# Substitutions in a nanobody against a Deinococcus DUF402 protein

The target is a DUF402 domain-containing protein from Deinococcus sp. AJ005. The site lies mostly on its β-strands and neighbouring loops, where aromatic and aliphatic side chains sit beside a cluster of acidic residues.

Target sequence: MNTPLIGMLLGQSLTVMDTGYRWISYIPEGTKHALLVMLDTSGSPLQLYVDVGERTGVGEGGLPWIDDLYLDVTANCAVLPDGRWRVMDTEIIDQDELETALLNGKITQAQFDLAWTEARKIDDALQNNHFEPVEIVRQ

The binder is a nanobody, a single antibody domain whose framework supports three variable loops, CDR1, CDR2 and CDR3.

Starting sequence: QVQLQESGGGLVQAGGSLRLSCAASGNTRKILFMGWYRQAPGKEREFVAGIDLSRTDYADSVKGRFTISRDNAKNTVYLQMNSLKPEDTAVYYCAAIRPFTDSYYWGQGTQVTVSS

Modelled complex:
């Protein structure tokens, strides 16, 4: 049985704006997505950004990567009094870039359909608070 | 894979104004953060102003005097610098971050000199 252990690698934390705001990246290996969490100075999530890709992997030096397919899913997030995170609103973005890429022959119809299938799965999972990468980054 | 080019620096009298520009080229569609940093002689590089999807922010020393803005259609960020002081003299660097990276992309810098 292939387990999610390979896909549980946390990415990097990068301090942004030098004011204590941080970005945490998580790219689970062997999936079609990557999660970026934008944290405020208290460590509370301000926004989620999920990149949709054809595949993910681990490169030189153990650094994870994703083969981007244009679409992203963004979400606002809040912290409940008990410390759980709640996704509020979601949006699939960059649809025009995906359409242009298909028309210009940069991607195939199969890649176009894959991007949409994955984006819709991510959007649904986020709206139902069942997107596993969010829970992994929270812990 | 992102190149940043600053412009608009120069010599200005104290109390004057300058507008810096930074144009991004290359893989620009996923630049989530753009901002300005500065470095005076003998000092470490310090944050000046930045803008991302959620917010804008400024160093305390420039609040009320500097304004950052971004034109996504042109992949360009601007820094409007008003009420300039000699202490603002520095090389100003444009910075950008794409998602899922461990570091910033940097421009070459543009000199701002404020004479008293």
């Amino acid at each position: 049985m292939n387990t999610p252990l390979i896909g549980m690698l946390l990415g990097q934390s990068l301090t942004v704006m030098d004011t204590g705001y941080r970005w945490i990246s998580y790219i689970p290996e062997g999936t079609k997505h990557a999660l970026l969490v934008m944290l405020d100075t208290s460590g509370s999530p301000l926004q989620l950004y999920v990149d949709v890709g054809e595949r993910t992997g681990v490169g030189e030096g153990g650094l994870p990567w994703i083969d981007d397919l244009y679409l992203d899913v963004t979400a606002n997030c809040a912290v409940l009094p008990d410390g759980r995170w709640r996704v509020m609103d979601t949006e699939i973005i960059d649809q025009d870039e995906l359409e242009t890429a298909l028309l210009n022959g940069k991607i195939t119809q199969a890649q176009f359909d894959l991007a949409w299938t994955e984006a819709r799965k991510i959007d649904d999972a986020l709206q139902n608070n069942h997107f596993e990468p969010v829970e992994i980054v929270r812990q | 894979q992102v190149q940043l080019q600053e412009s608009g620096g120069g010599l200005v009298q104290a109390g004057g104004s300058l507008r810096l520009s930074c144009a991004a080229s290359g893989n620009t569609r996923k630049i989530l953060f753009m901002g300005w940093y500065r470095q005076a002689p003998g000092k470490e590089r310090e944050f000046v102003a930045g803008i991302d999807l959620s917010r804008t922010d400024y160093a305390d020393s420039v609040k009320g005097r500097f304004t950052i803005s971004r034109d996504n259609a042109k992949n360009t960020v601007y820094l409007q610098m008003n009420s300039l002081k000699p202490e603002d003299t520095a090389v100003y660097y444009c910075a950008a971050i794409r998602p899922f990276t461990d570091s910033y992309y940097w421009g070459q810098g543009t000199q701002v000199t404020v004479s008293s």

Numbering runs sequentially along each chain and follows no antibody scheme. All structures and outcomes here are computed predictions, so real binding may differ. Each step alters the incumbent, meaning the best design so far, and is compared with it.

## Step 1: p.Asp52Gln and p.Pro99Ala

With p.Asp52Gln in CDR2 and p.Pro99Ala in CDR3, the design ranks higher than the start. Binder Asp52 rests against target Met17. The longer, neutral glutamine keeps that contact, reaches target Trp23 and Met38, and forms a hydrogen bond with the tryptophan. Binder Leu32 and Leu53 also gain contact with target Met38, while binder position 99 meets target Tyr49 as either proline or alanine.

An amide plausibly suits this largely nonpolar patch better than a carboxylate, although neither substitution is tested alone. Both carry forward.

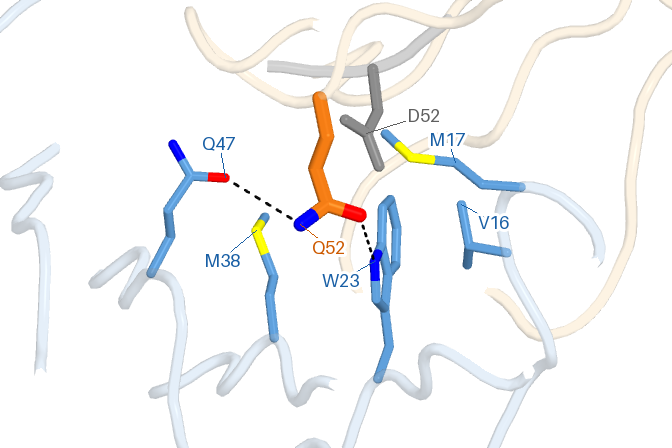
Binder p.Asp52Gln, with the old side chain in gray and the new one in orange, beside target Met17, Trp23 and Met38 in blue. Throughout, dashed lines are the polar contacts of just the one model drawn; the text goes by what most predictions agree on, which may be fewer bonds.

## Step 2: p.Phe33Glu and p.Arg98Leu

Combining p.Phe33Glu in CDR1 with p.Arg98Leu in CDR3 gives a design that ranks far lower. In the incumbent, binder Phe33 lies against target Val16, Met17 and Trp23, whereas binder Arg98 only grazes that tryptophan. The variant cannot be placed reliably, so its contacts are unknown. Putting a charge on a hydrophobic patch is a likely cost, but losing the arginine may matter too. The incumbent stays.

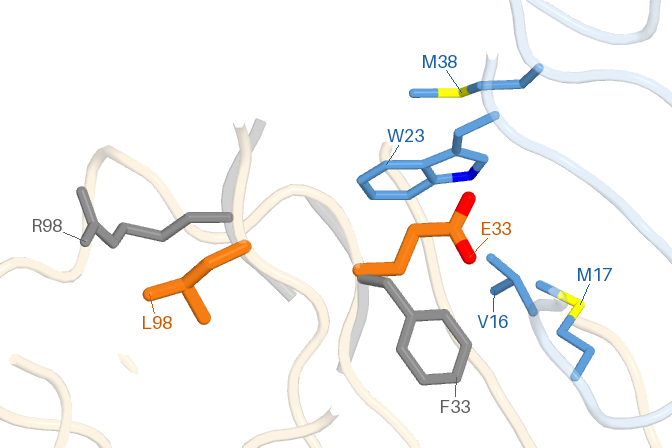
Binder p.Phe33Glu and p.Arg98Leu, overlaid on the incumbent's pose near target Val16, Met17 and Trp23.

## Step 3: p.Leu53Arg and p.Phe100Ser

The variant carrying p.Leu53Arg in CDR2 and p.Phe100Ser in CDR3 ranks far lower and is dropped. Before the change, binder Leu53 touches target Met38, Gln47, Tyr49 and Thr74. Binder Phe100 nestles among target Ser25, Ile27, Ala34, Leu35, Leu36, Tyr49 and Asp51.

No dependable arrangement emerges afterwards. Serine would probably leave the ring's pocket mostly empty, and arginine would bring charge to a surface that accommodates leucine. Either could account for the fall.

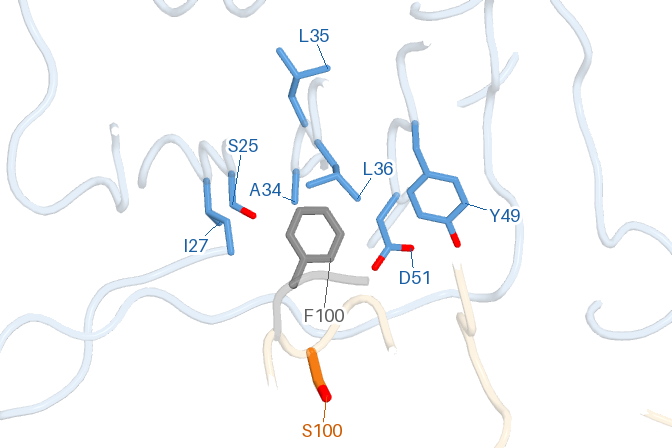
Binder p.Phe100Ser, superimposed on the incumbent's pose among target Ser25, Ile27, Leu36 and Tyr49.

## Step 4: p.Phe33Asp

On its own, p.Phe33Asp ranks lower, so phenylalanine stays. The aspartate still touches target Val16, Met17 and Trp23, but binder Gln52 loses its hydrogen bond to that tryptophan. Binder Lys30 loses a hydrogen bond to the backbone of target Tyr70 and its close packing against target Asp72, while binder Arg55 gains contact with target Tyr21.

Having the same neighbours does not make two side chains equivalent. A small carboxylate probably covers this patch poorly, and it is costly to pull away from water.

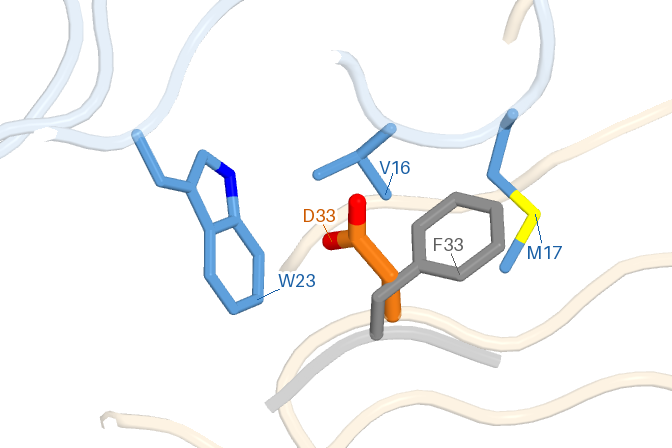
Binder p.Phe33Asp beside target Val16, Met17 and Trp23.

## Step 5: p.Arg55Phe and p.Ile97Thr

Together, p.Arg55Phe in CDR2 and p.Ile97Thr in CDR3 leave the ranking about level. Binder Arg55 lies against target Leu46 and Gln47; phenylalanine keeps the leucine and trades the glutamine for target Met17 and Tyr21. At binder position 97, threonine retains target Leu14 and Trp23 but gives up Val16. Binder Asp57 also gains a hydrogen bond to target Tyr21. Gains and losses may offset each other, and neither substitution is kept.

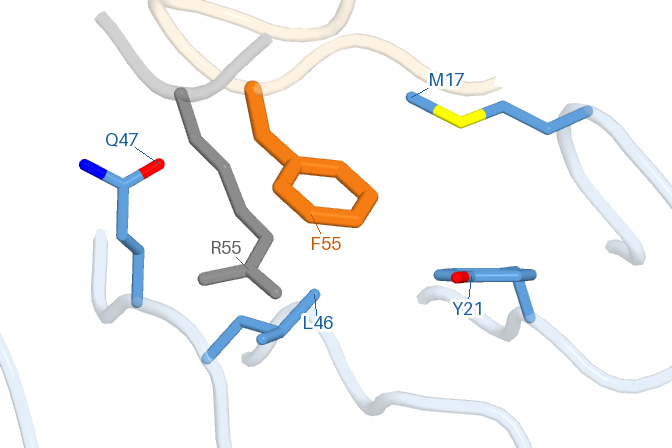
Binder p.Arg55Phe with target Met17, Tyr21, Leu46 and Gln47.

## Step 6: p.Arg98Phe and p.Tyr104Phe

The CDR3 pair p.Arg98Phe and p.Tyr104Phe ranks far lower, leaving the incumbent in place. Binder Tyr104 makes a hydrogen bond to the backbone of target Thr15, and binder Arg98 has only marginal contact with target Trp23. The variant's placement is uncertain. Removing the tyrosine hydroxyl may break that bond, or the arginine may support the loop's shape in a way that target contacts do not reveal.

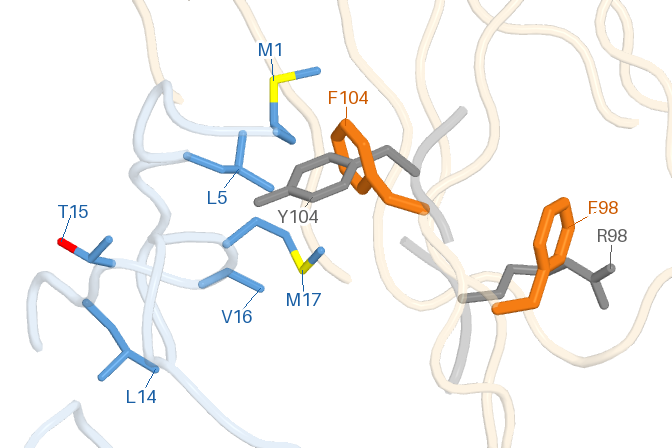
Binder p.Tyr104Phe and p.Arg98Phe near target Leu14, Thr15, Val16 and Met17.

## Step 7: p.Phe100Trp and p.Thr101Ile

After p.Phe100Trp and p.Thr101Ile, both in CDR3, the design ranks far lower and is set aside. Binder Thr101 only brushes target Gln12 and Leu14, while binder Phe100 is closely surrounded by the target's strands. The prediction yields no trustworthy new contacts. Tryptophan may be too large for the pocket despite being aromatic, though the isoleucine could share the blame.

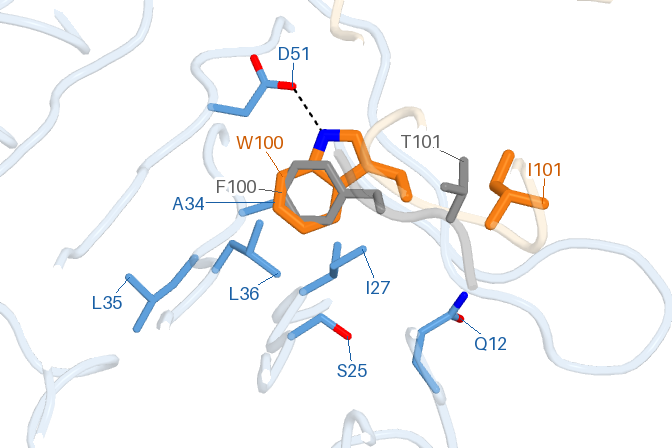
Binder p.Phe100Trp and p.Thr101Ile with target Gln12, Ser25, Ile27 and Leu36.

## Step 8: p.Gly50Tyr and p.Ser54Trp

Introducing p.Gly50Tyr and p.Ser54Trp into CDR2 makes the design rank lower. Binder Gly50 and Ser54 scarcely reach target Met17 and Gln47, respectively. The new tyrosine meets target Thr19 and Tyr21, and the tryptophan meets target Thr74. However, binder framework residue Phe47 loses target Met17, and the contacts of binder Lys30 shift. The added bulk may disturb more useful packing than it creates. Neither substitution carries forward.

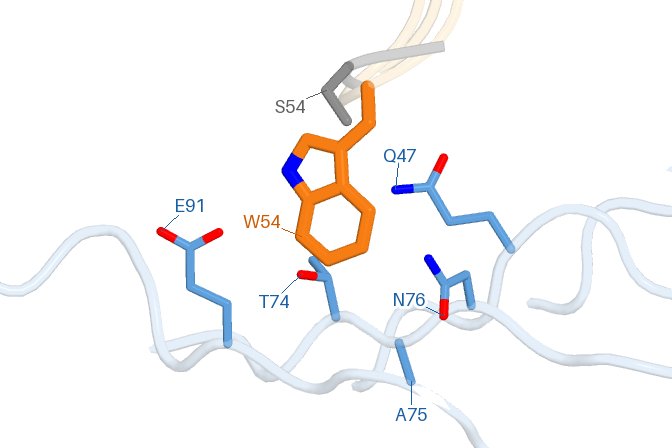
Binder p.Ser54Trp near target Gln47, Thr74 and Asn76.

## Step 9: p.Lys30Phe

The single CDR1 substitution p.Lys30Phe ranks far lower. In the incumbent, binder Lys30 forms salt bridges with target Asp51, Asp68 and Asp72, plus a hydrogen bond to the backbone of target Tyr70. With phenylalanine there, the complex has no convincing predicted structure. A neutral ring can supply none of those bonds, which suggests that this acidic cluster needs a positive partner. Lysine stays.

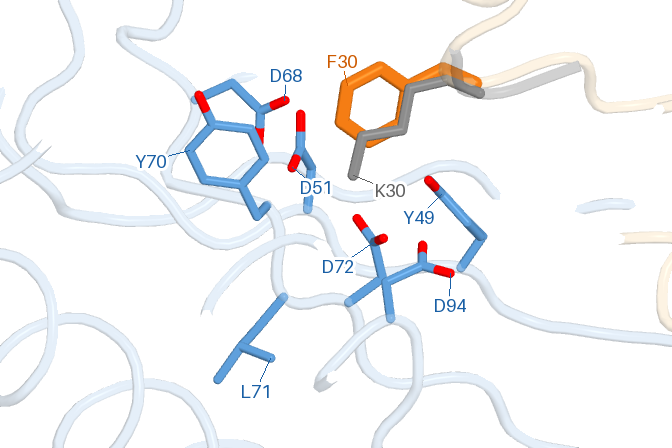
Binder p.Lys30Phe, overlaid on the incumbent's pose among target Asp51, Asp68, Tyr70 and Asp72.

## Step 10: p.Gly50Gln

With p.Gly50Gln in CDR2, the ranking is essentially unchanged and the incumbent remains. Glycine's glancing contact with target Met17 gives way to an equally faint one between glutamine and target Tyr21. Binder Phe47 again loses target Met17, so that loss alone seems unlikely to explain step 8. There appears to be room for a side chain here, but glutamine makes little use of it.

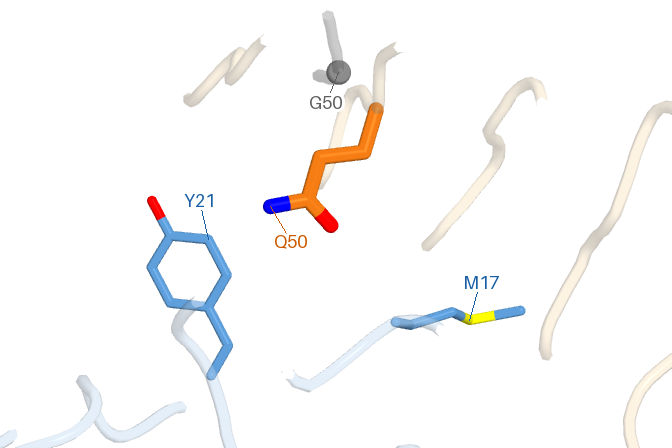
Binder p.Gly50Gln beside target Met17 and Tyr21.

## Step 11: p.Phe100Leu

A design differing only by p.Phe100Leu in CDR3 ranks far lower and is discarded. Phenylalanine fills the pocket around target Ile27, Ala34 and Leu36, whereas the leucine variant cannot be positioned with any certainty. This step isolates binder position 100, as steps 3 and 7 do not. Leucine is also hydrophobic, so the size and flat shape of the ring probably matter.

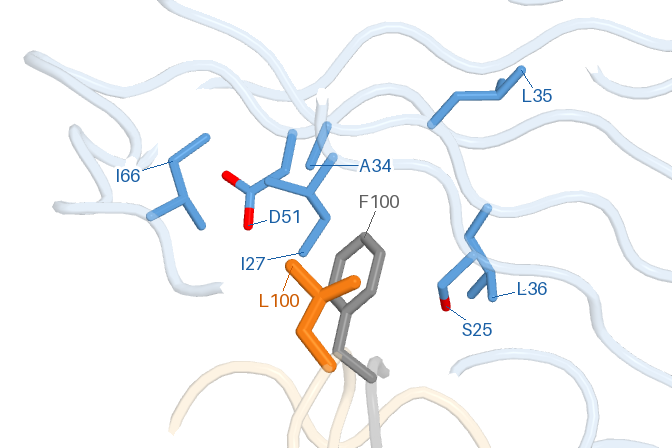
Binder p.Phe100Leu among target Ser25, Ile27, Ala34 and Leu36.

## Step 12: p.Ile97Val and p.Asp102Thr

The CDR3 substitutions p.Ile97Val and p.Asp102Thr rank about even with the incumbent and are not adopted here. Binder Ile97 touches target Leu14, Val16 and Trp23, of which the shorter valine keeps only Trp23. Binder position 102 skims target Gln12 and Leu14 with either side chain. The full reach of isoleucine seems dispensable, and threonine finds no firm new partner.

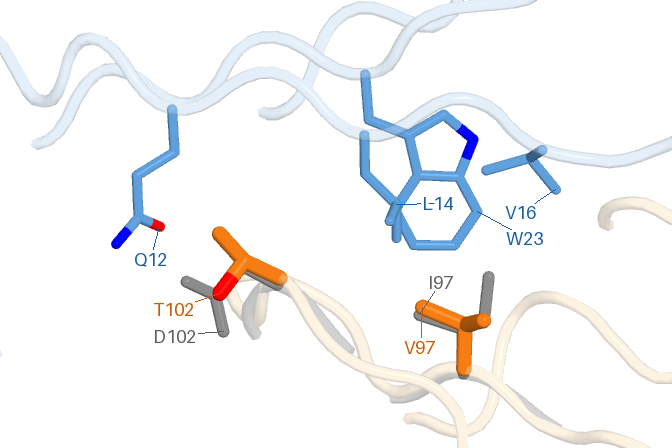
Binder p.Ile97Val and p.Asp102Thr with target Gln12, Leu14, Val16 and Trp23.

## Step 13: p.Arg29Ile and p.Phe100His

When p.Arg29Ile in CDR1 accompanies p.Phe100His in CDR3, the design ranks far lower. Isoleucine cannot reproduce the salt bridge from binder Arg29 to target Asp68, and histidine offers the pocket a smaller, more polar ring than binder Phe100. Both are plausible costs, but the modelled complex is too uncertain to show what replaces the old contacts. The incumbent holds.

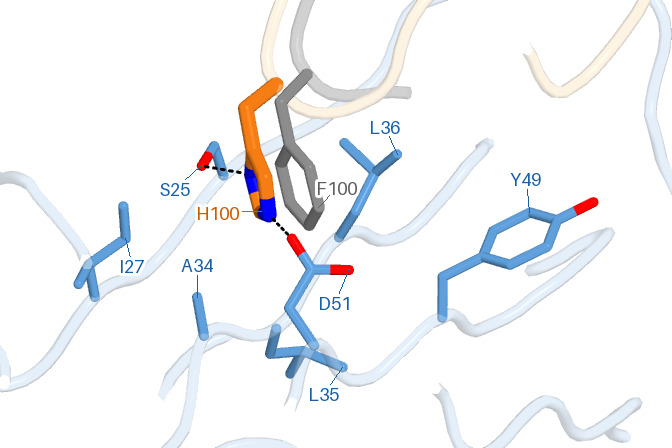
Binder p.Phe100His among target Ile27, Leu36, Tyr49 and Asp51.

## Step 14: p.Phe33Tyr and p.Ser103Pro

Pairing p.Phe33Tyr in CDR1 with p.Ser103Pro in CDR3 produces a lower-ranking design, which is not kept. Tyrosine retains target Val16 and Trp23 but loses Met17. Binder Ser103 lightly touches target Leu14, while proline has no consistent partner, and binder Ala99 loses target Tyr49. The added hydroxyl may fit the nonpolar patch poorly, or proline may bend CDR3 unfavorably.

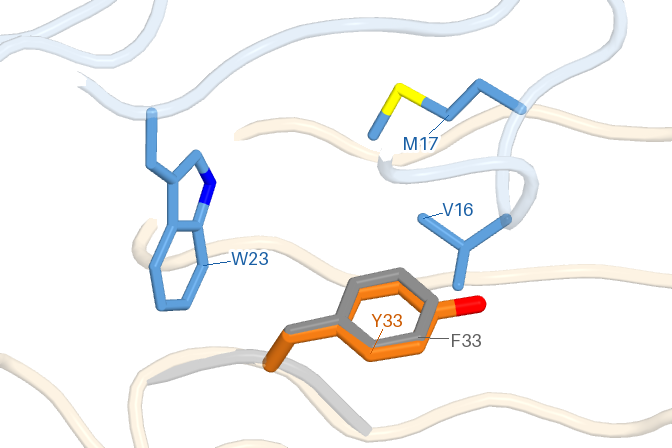
Binder p.Phe33Tyr beside target Val16, Met17 and Trp23.

## Step 15: p.Asp57Asn

With p.Asp57Asn alone in CDR2, the design ranks higher and becomes the incumbent. Both side chains rest against target Met17. Binder Lys30 loses its hydrogen bond to target Tyr70 and its close packing on target Asp72, as it does in several level and lower-ranking variants, so these losses are a poor guide to outcome.

The contacts do not explain the gain. One possibility is that removing a negative charge helps beside a methionine on a target rich in acidic residues.

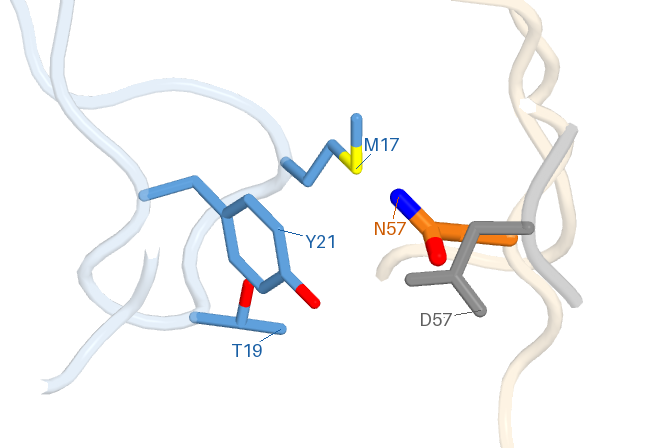
Binder p.Asp57Asn near target Met17, Thr19 and Tyr21.

## Step 16: p.Ile97Val and p.Asp102Thr

Applied to the new incumbent, p.Ile97Val and p.Asp102Thr rank higher, and both carry forward. Valine gives up target Leu14 but this time keeps Val16 as well as Trp23. Threonine settles against target Gln12, which aspartate hardly reaches. In CDR2, binder Gln52 gains hydrogen bonds to target Gln47, including through its own backbone, and binder Leu53 gains contact with target Thr74.

The same pair is neutral in step 12, and the only sequence difference is binder Asn57. Its benefit therefore seems to depend on context, perhaps through a small change in how the nanobody sits.

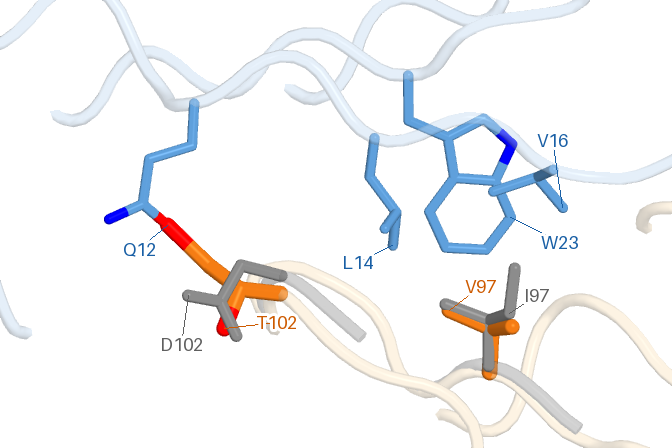
Binder p.Ile97Val and p.Asp102Thr beside target Gln12, Leu14, Val16 and Trp23.

## Step 17: p.Arg29Asn and p.Thr102Trp

The combination of p.Arg29Asn in CDR1 and p.Thr102Trp in CDR3 ranks far lower and is dropped. Binder Arg29 forms salt bridges with target Asp68 and Glu97 and leans on Tyr70; asparagine only just reaches Asp68. Tryptophan keeps contact with target Gln12 and adds a hydrogen bond to it, but binder Gln52 loses its backbone bond to target Gln47. Lost charge pairing is a likely cause, although the bulky tryptophan cannot be cleared.

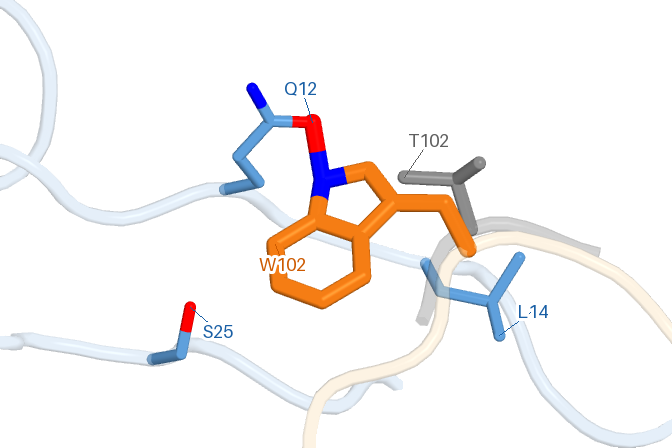
Binder p.Thr102Trp near target Gln12, Leu14 and Ser25.

## The resulting design

The best design overall comes from step 16 and ranks far higher than the start, with a confidently predicted interface. It carries p.Asp52Gln, p.Asp57Asn, p.Ile97Val, p.Pro99Ala and p.Asp102Thr.

Final sequence: QVQLQESGGGLVQAGGSLRLSCAASGNTRKILFMGWYRQAPGKEREFVAGIQLSRTNYADSVKGRFTISRDNAKNTVYLQMNSLKPEDTAVYYCAAVRAFTTSYYWGQGTQVTVSS

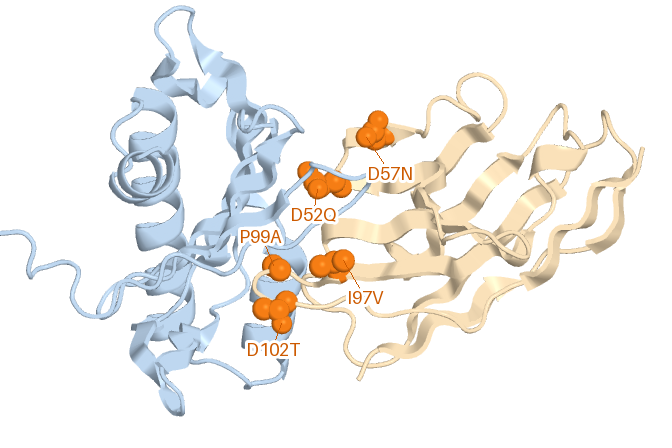
The whole final complex, with the target in pale blue, the binder in pale orange and the side chains that differ from the start as orange spheres.

## What this target wants from a binder

The predictions favor a binder anchored by Phe100 in the pocket on the target's strands, Phe33 on the patch of target Val16, Met17 and Trp23, and a positive Lys30 facing the target's acidic cluster. Single substitutions support each of these. Binder Arg29, Arg98 and Tyr104 also look worth keeping, though that evidence comes only from paired changes.

Around these anchors, the predictions favor neutral polar side chains in place of aspartate: binder Gln52 and Asn57 beside target Met17, and binder Thr102 beside target Gln12. Small nonpolar residues at binder positions 97 and 99 accompany them, and only Asn57 is shown to help by itself.

The changes to avoid, by the same predictions, are replacing binder Phe100 even with another hydrophobic or aromatic residue, putting an acid at position 33, removing the positive charges of CDR1, and crowding positions 50 and 54 together with large rings.